Substitutions in a minibinder against YdaF

The target is the putative ribosomal N-acetyltransferase YdaF from Bacteroidota: MNSIENFQELETNRLRLRRLEEIDWPMILYLRSDKEVNKYVNRQSAETKEKALAFITKTNNDINNGQLYQWCISLKNSPAMIGNICLWNFSQDRKTAEMGYDLSPEFQGQGIMNEAVKAVLNFGFIQLELDLIEAFTSKRNESSKKLLLRNNFKWNGSRNDPDDPDNLIYEIYKENYRCKP

The starting minibinder has 74 residues: MFKTKLTKEEKKIHKIIKSLVDEAIKIGEEDDELYDILRDIIVKLIKKYGGDPEPFRNLKRKLLKKNALGLKIN

Here is the predicted structure of the unmutated complex.
């Protein structure tokens, strides 16, 4: 109930996981839209700016209402947003959540998302006291499947995503996360 | 795995809420403010009447995924 009062920023060796801020709107627009369509746009549209700002406001409201924990990912030595990671779709008893993430292509393949996932799993299991964290990913997304397996998620072949038959559902239970400190 | 099966009463409520979710998503294509209002109402209905079986959580997921996050696992 009272978890909505304390959004907690996180740090890793290289990363800051921080609250989404209005200054992030250009990267939000870029990451939300087709990257190929937008990567060569020389100017920022007021219509697209206003939608990106509205997304930031809505996201922060959802965080404040306890429906979402979403972190902007940045390198410690740079304020620039490079990706997102979140815990969302909380169960009513607040013991299960879904993890989502994306990362700008320039920063992929460097272990960055692996660091972010580890931090968010620790936060989810230790601070939020979750029992189960889920991740839905396309069966065609080999890098995401490998990332999830590296972090001890297990594919549940008995479950299907009713909205997307290409999605696989990966799960990690708290007892399987709990490694020696 | 929180919940496994819906009761008879929960199946009735699930159908009603599913219809509301489907309509809210259609509205969300044109009217973000009305979508947000409908989303909040539907989430409250799920909490009050749906409990937490997986099918209700899946309906909530569909609703929240449509508009709230925009994130895709990459």
């Amino acid at each position: 109930m009272n978890s909505i009062e304390n959004f907690q920023e996180l740090e890793t060796n290289r990363l800051r996981l921080r609250r989404l801020e209005e200054i992030d709107w250009p990267m939000i627009l870029y990451l939300r839209s087709d990257k190929e369509v937008n990567k060569y746009v020389n100017r920022q549209s007021a219509e697209t700016k206003e939608k990106a700002l509205a997304f930031i406001t809505k996201t922060n409201n959802d965080i404040n209402n306890g429906q979402l924990y979403q972190w902007c990912i940045s390198l410690k030595n740079s304020p620039a947003m490079i990706g997102n990671i979140c815990l969302w779709n909380f169960s009513q008893d607040r013991k299960t959540a879904e993890m989502g993430y994306d990362l700008s292509p320039e920063f992929q393949g460097q272990g960055i998302m692996n660091e972010a996932v580890k931090a968010v799993l620790n936060f989810g299991f230790i601070q939020l006291e979750l029992d189960l964290i889920e991740a839905f990913t396309s069966k065609r997304n080999e890098s995401s499947k490998k990332l999830l397996l590296r972090n001890n998620f297990k594919w549940n072949g008995s479950r299907n995503d009713p909205d997307d038959p290409d999605n696989l559902i990966y799960e990690i239970y708290k007892e399987n996360y709990r490694c020696k400190p | 795995m929180f919940k496994t099966k819906l009761t008879k009463e929960e199946k009735k409520i699930h159908k009603i809420i599913k219809s509301l979710v489907d309509e809210a998503i259609k509205i969300g294509e044109e009217d973000d403010e009305l979508y947000d209002i409908l989303r909040d109402i539907i989430v409250k209905l799920i909490k009050k009447y749906g409990g937490d079986p997986e099918p209700f959580r899946n309906l909530k997921r569909k609703l929240l995924k449509k508009n709230a996050l925009g994130l895709k696992i990459n």

The site spans target strands bearing aromatic Trp88, Tyr101 and Phe136 and acidic Glu98 and Glu134, along with nearby loops and helices. The binder meets it mainly through its third helix and C-terminal tail. All structures and outcomes here come from computation, and none has been measured. Each variant is compared with the reference, the best design so far. Residues belong to the binder unless assigned to the target.

Is Asn74Arg positive, negative or null for affinity? Asn74 ends the tail and brushes target residues including Tyr101, Asn141 and Ser143.

Prediction: Strongly negative, most likely. The variant has no reliable bound structure, so its contacts are unknown. A long, charged side chain may fit poorly where a small amide sits.

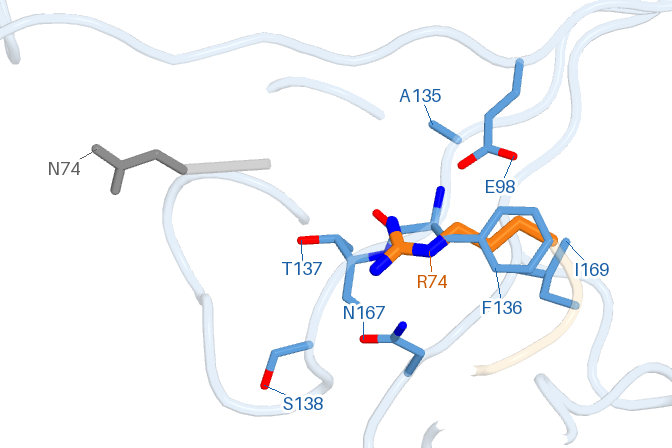
Asn74Arg is overlaid on the reference pose, with the old side chain gray, the new one orange, and target residues including Glu98, Phe136 and Thr137 blue. These views use one predicted model apiece and draw its polar contacts as dashes; the description keeps to bonds found in a majority of the models.

What does Met1Val+Arg61Tyr do to affinity? Met1 makes no lasting contact. Arg61, on helix 3, lies against target Trp88, Asn89 and Phe136 and forms salt bridges with target Glu98 and Asp161.

Prediction: It lowers it sharply, leaving the binder's placement uncertain. Tyrosine cannot supply those salt bridges, which makes it the likelier cause, although the two substitutions are not separated.

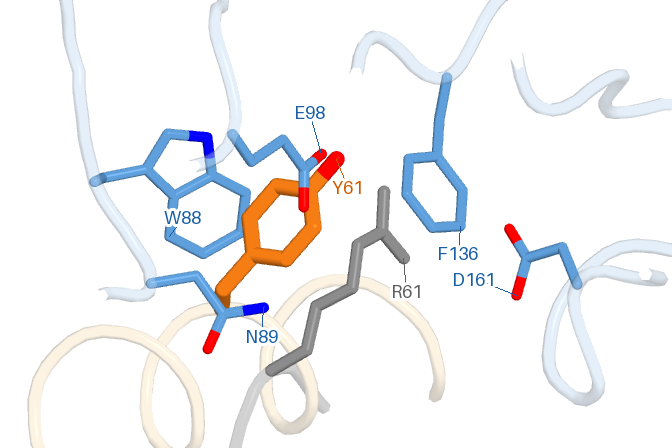
Arg61Tyr is overlaid on the reference pose among target Trp88, Glu98, Phe136 and Asp161.

Should Phe2Ser be a priority when choosing binders to make? Phe2, in the N-terminal loop, rests on target Ser91 and Thr96.

Prediction: There is no particular reason, as computed binding is about the same. Ser2 has no stable partner, and backbone hydrogen bonds to target Gln92 and Asn141 disappear elsewhere. The ring seems dispensable. The starting design remains the reference.

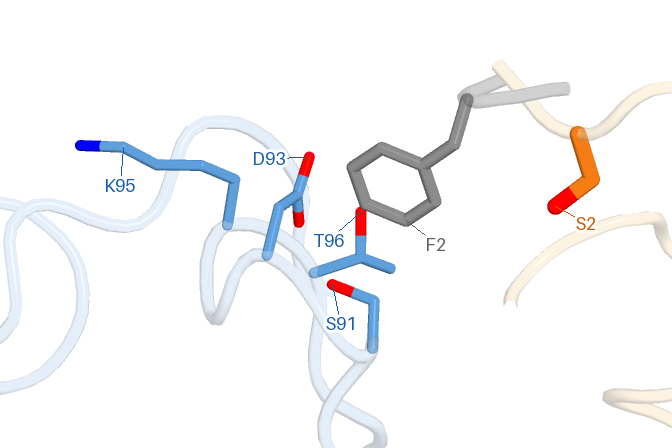
Phe2Ser is shown beside target Ser91 and Thr96.

How does Lys72Pro+Ile73Pro rate for affinity? In the tail, Lys72 grazes target Tyr101 and Asp102. Ile73 contacts target Tyr101, Ala135, Phe136 and Thr137, with a backbone hydrogen bond to target Asn141.

Prediction: Positive, most likely, and this becomes the reference. Pro72 only skims target Tyr101, and Pro73 target Asn141, so the contacts do not explain the gain. Proline restricts the backbone, and one or both may favor a different path for the tail.

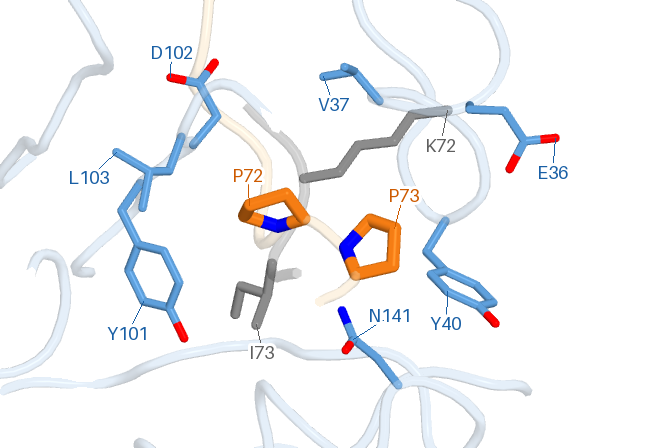
Lys72Pro+Ile73Pro is shown near target Val37, Tyr101 and Asn141, with the old binder laid onto the new pose.

What happens to affinity with Arg61His+Asn67Trp? Arg61 pairs with target Glu98 and Asp161, while Asn67, just past helix 3, lightly touches target Arg32, Phe55 and Lys58.

Prediction: It falls steeply. His61 still meets target Trp88 and Phe136 and hydrogen-bonds to target Glu98, and Trp67 makes a backbone hydrogen bond to target Arg32. The salt bridges are gone, suggesting that short, mostly neutral histidine cannot replace arginine, though the tryptophan may share the blame.

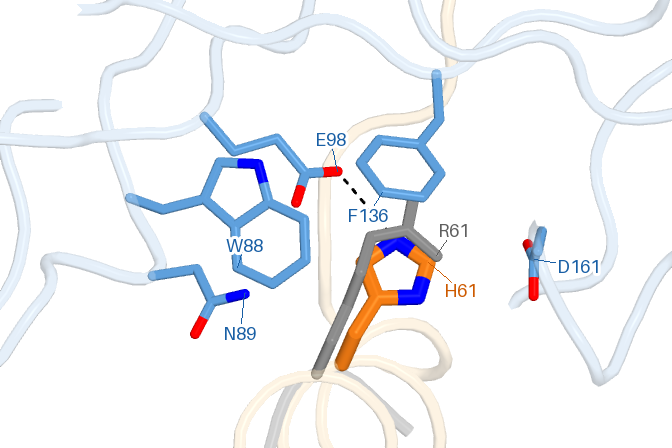
Arg61His is shown among target Trp88, Glu98, Phe136 and Asp161.

Does Phe2Tyr+Lys62Thr deserve priority? Phe2 lies on target Ser91 and Thr96, and Lys62, on helix 3, forms a salt bridge with target Asp163.

Prediction: No, expected binding drops greatly, and no dependable pose emerges. Since position 2 tolerates serine, the lost charge pair is a plausible cause, but tyrosine could bring problems of its own.

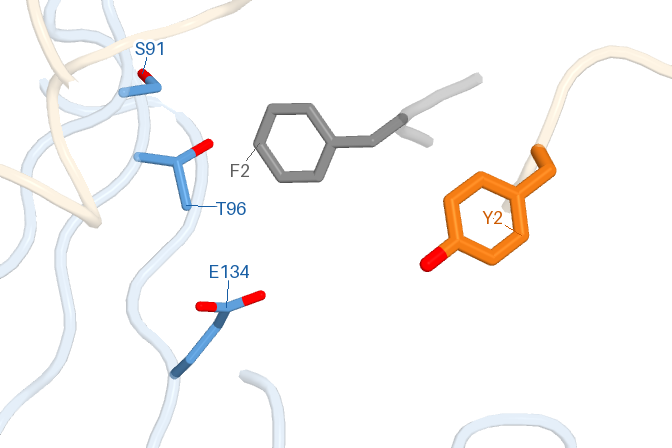
Phe2Tyr is overlaid on the reference pose near target Ser91, Thr96 and Glu134.

Is Arg61Val+Asn74His positive, negative or null? Arg61 occupies its aromatic and acidic patch, while Asn74 now brushes target Gln108, Asn141 and Ser143.

Prediction: Strongly negative for affinity, most likely. The binder cannot be placed with confidence. Valine has neither arginine's reach nor its charge and is less suited to a helix; histidine's share is unknown.

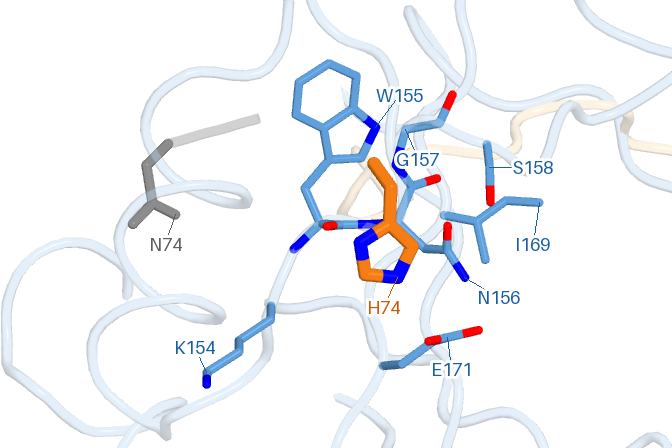
Asn74His is overlaid on the reference pose near target Trp155, Asn156 and Glu171.

What does Phe2Lys+Gly70Leu do to affinity? Phe2 contacts target Ser91 and Thr96, and Gly70, in the tail, just reaches target Gly100.

Prediction: It leaves it about unchanged, so neither substitution is kept. Lys2 forms a salt bridge with target Glu134 but approaches the like charge of target Arg159. Leu70 meets target Val41 and Trp88 and bonds backbone to backbone with target Tyr101. Repulsion or the loss of glycine's flexibility may offset the added contacts.

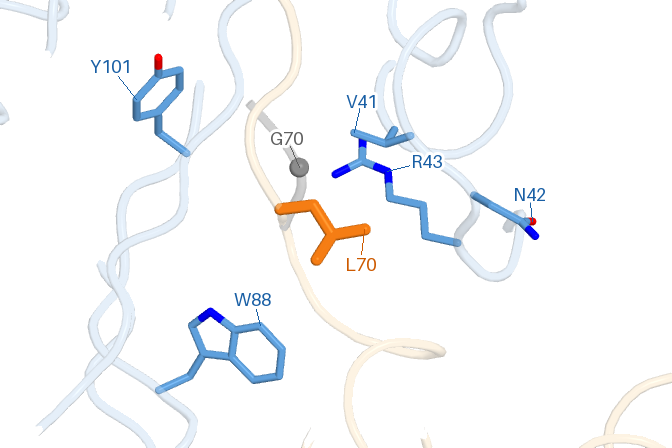
Gly70Leu is shown with target Val41, Trp88 and Tyr101.

Should Phe2Gln+Gly70Trp move up the list? It replaces the same ring on target Ser91 and Thr96 and the same glycine beside target Gly100.

Prediction: No, modelled binding falls. Gln2 only grazes target Arg159, and Trp70 leans on target Val41. Because the serine and lysine variants at position 2 hold level, tryptophan's bulk is the likelier problem, though it is not tested alone.

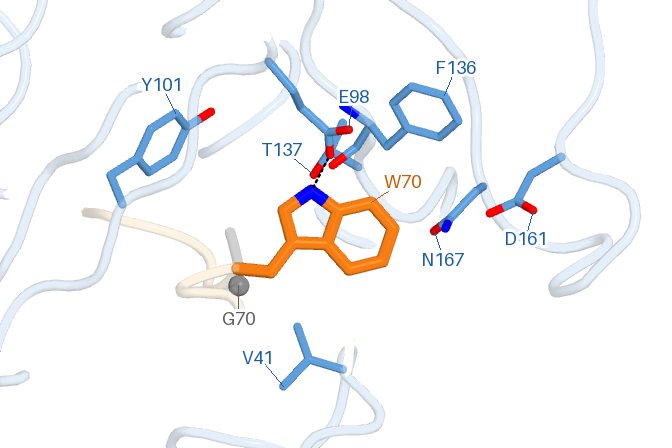
Gly70Trp is shown with target Val41, Tyr101 and Phe136.

How does Leu71Ile rate for affinity? In the reference, this tail leucine makes only glancing contact with target Gly100 and Tyr101.

Prediction: Positive, most likely, and it joins the reference. Ile71 settles against target Tyr101, Ala135 and Thr137, with a backbone hydrogen bond to target Asn141. Lys66 and Leu69 gain hydrogen bonds to target Gln44 and Arg43, respectively, and Pro72 meets target Val37. Branching closer to the backbone appears to help seat the whole tail.

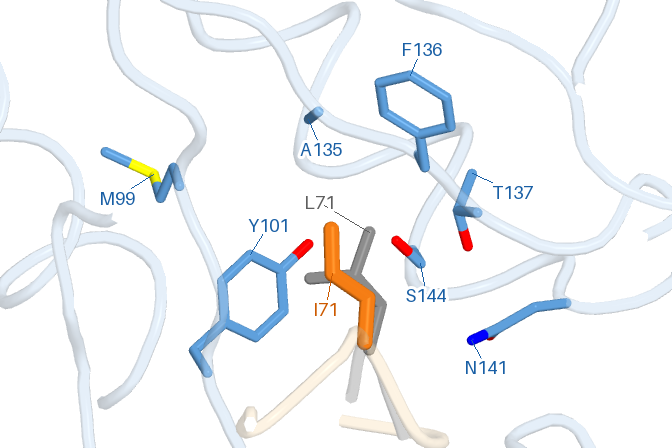
Leu71Ile is shown among target Tyr101, Ala135, Thr137 and Asn141.

What does Ile71Lys do to affinity? It replaces the side chain now lying against target Tyr101, Ala135 and Thr137.

Prediction: It lowers it greatly, and no convincing complex forms in the model. Lysine probably gives up compact hydrophobic packing and puts a charge where it is costly to shed water.

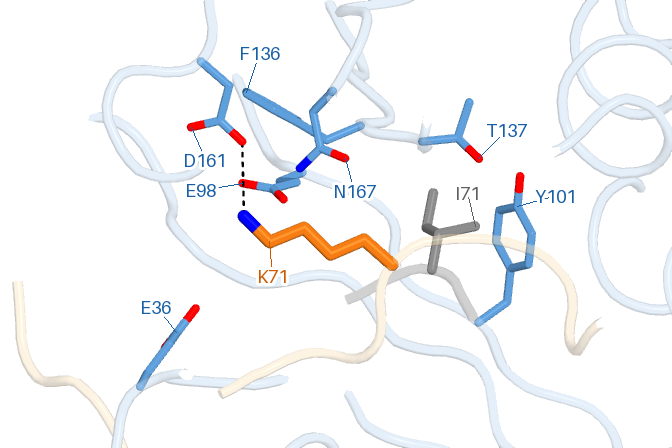
Ile71Lys is shown with target Glu98, Tyr101 and Thr137.

Is Phe2His+Arg61Tyr worth prioritizing? Phe2 still rests on target Ser91 and Thr96. Arg61 touches target Asn89 and Phe136 and pairs with target Glu98 and Asp161.

Prediction: No, computed binding is far weaker, with no trustworthy pose. Both variants containing Tyr61 fare badly, which suggests that even a better seated tail cannot make up for the missing salt bridges.

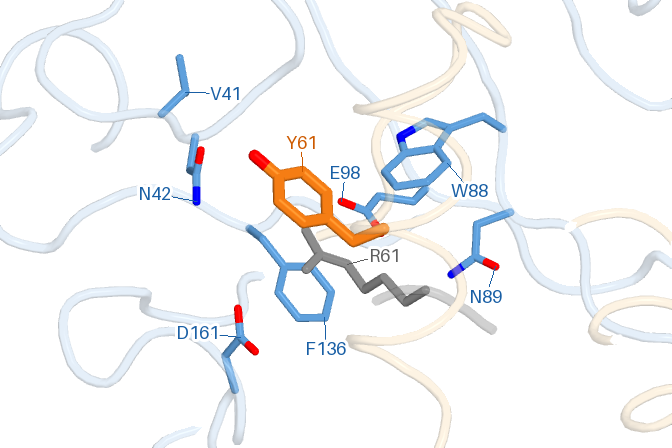
Arg61Tyr is overlaid on the reference pose beside target Trp88, Glu98, Phe136 and Asp161.

Is Lys60Gln+Pro73Ile positive, negative or null for affinity? Lys60, on helix 3, hydrogen-bonds to the backbone of target Phe90. Pro73 now rests on target Tyr40 and has a backbone hydrogen bond to target Gln108.

Prediction: Positive, most likely, and both are carried forward. Gln60 keeps the bond to target Phe90 and adds others to target Asn89 and Gln92, as an amide can both donate and accept. Ile73 lies far along the target sequence from its starting partners Ala135 to Thr137, contacting target Val37, Lys39, Tyr40 and Pro105. It also bonds backbone to backbone with target Val37, perhaps using the NH that proline lacks. Either substitution, or both, may supply the gain.

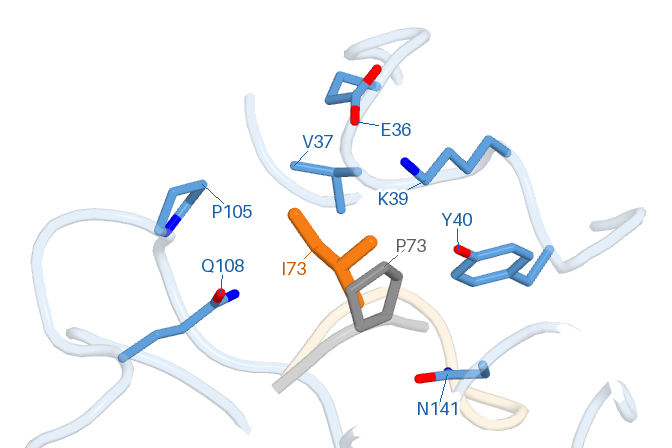
Pro73Ile is shown with target Val37, Lys39, Tyr40 and Pro105.

What happens to affinity with Arg61Phe+Leu69Glu? Arg61 holds its salt bridges beside target Trp88 and Phe136. Leu69, in the tail, nestles among target Gln70, Asn84, Ile85, Cys86 and Gly100.

Prediction: It drops sharply, and the bound arrangement is unresolved. Either change could be responsible: one removes a charge that has partners, and the other adds a charge to an uncharged patch.

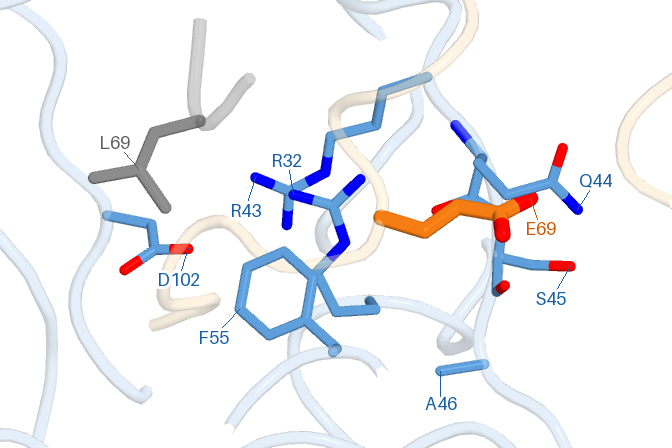
Leu69Glu is overlaid on the reference pose near target Arg32, Arg43 and Gln44.

Should Asp52Asn+Asn74Arg be prioritized? Asp52, in the loop before helix 3, hydrogen-bonds to the backbone of target Gln92 and Asp93, despite the latter's like charge. Asn74 now fits against target Tyr101 and Ser144 and hydrogen-bonds to target Ser143.

Prediction: No, expected binding falls a long way. Asn52 loses the hydrogen bonds, which may matter more than the repulsion it relieves. Arg74 lies on target Gln108, with a backbone hydrogen bond to target Ser143. Since Asn74Arg alone harms the starting design, it may explain much of this loss.

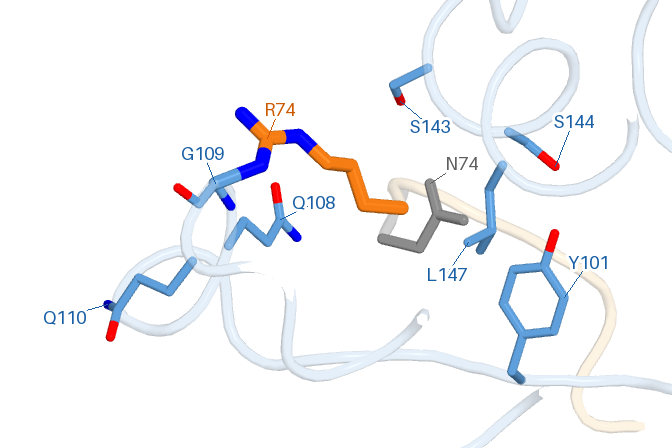
Asn74Arg is shown with target Tyr101, Gln108, Ser143 and Ser144.

The best design overall carries Lys60Gln+Leu71Ile+Lys72Pro, with position 73 back to isoleucine, and is predicted to bind far better than the start: MFKTKLTKEEKKIHKIIKSLVDEAIKIGEEDDELYDILRDIIVKLIKKYGGDPEPFRNLQRKLLKKNALGIPIN

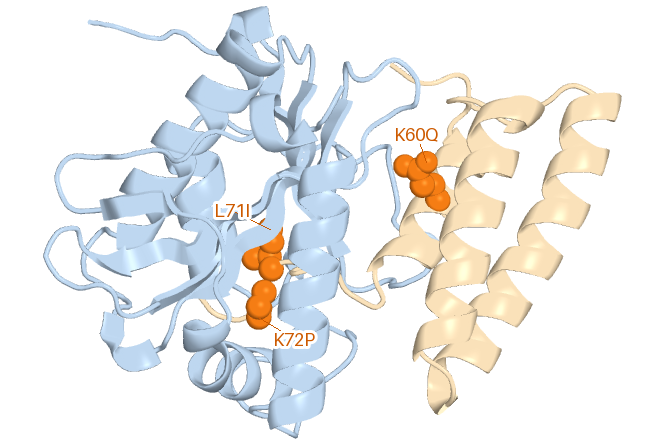
The final complex shows the target in pale blue and the binder in pale orange, with side chains that differ from the start as orange spheres.

On helix 3, the predictions favor arginine at 61, lying against target Trp88 and Phe136 and reaching target Glu98 and Asp161. Every variant replacing it fares far worse, although each carries a second substitution. With less certainty, they favor a hydrogen-bonding amide at 60, lysine at 62 and aspartate at 52 in the preceding loop.

In the tail, they favor isoleucine at 71 most clearly, accompanied by hydrophobic Leu69 and Ile73, rigid Pro72 and small, polar Asn74. Position 2 can do without its ring, and extra bulk at 70 shows no benefit. They argue against lysine at 71, arginine at 74 and, more tentatively, glutamate at 69 and tryptophan at 70.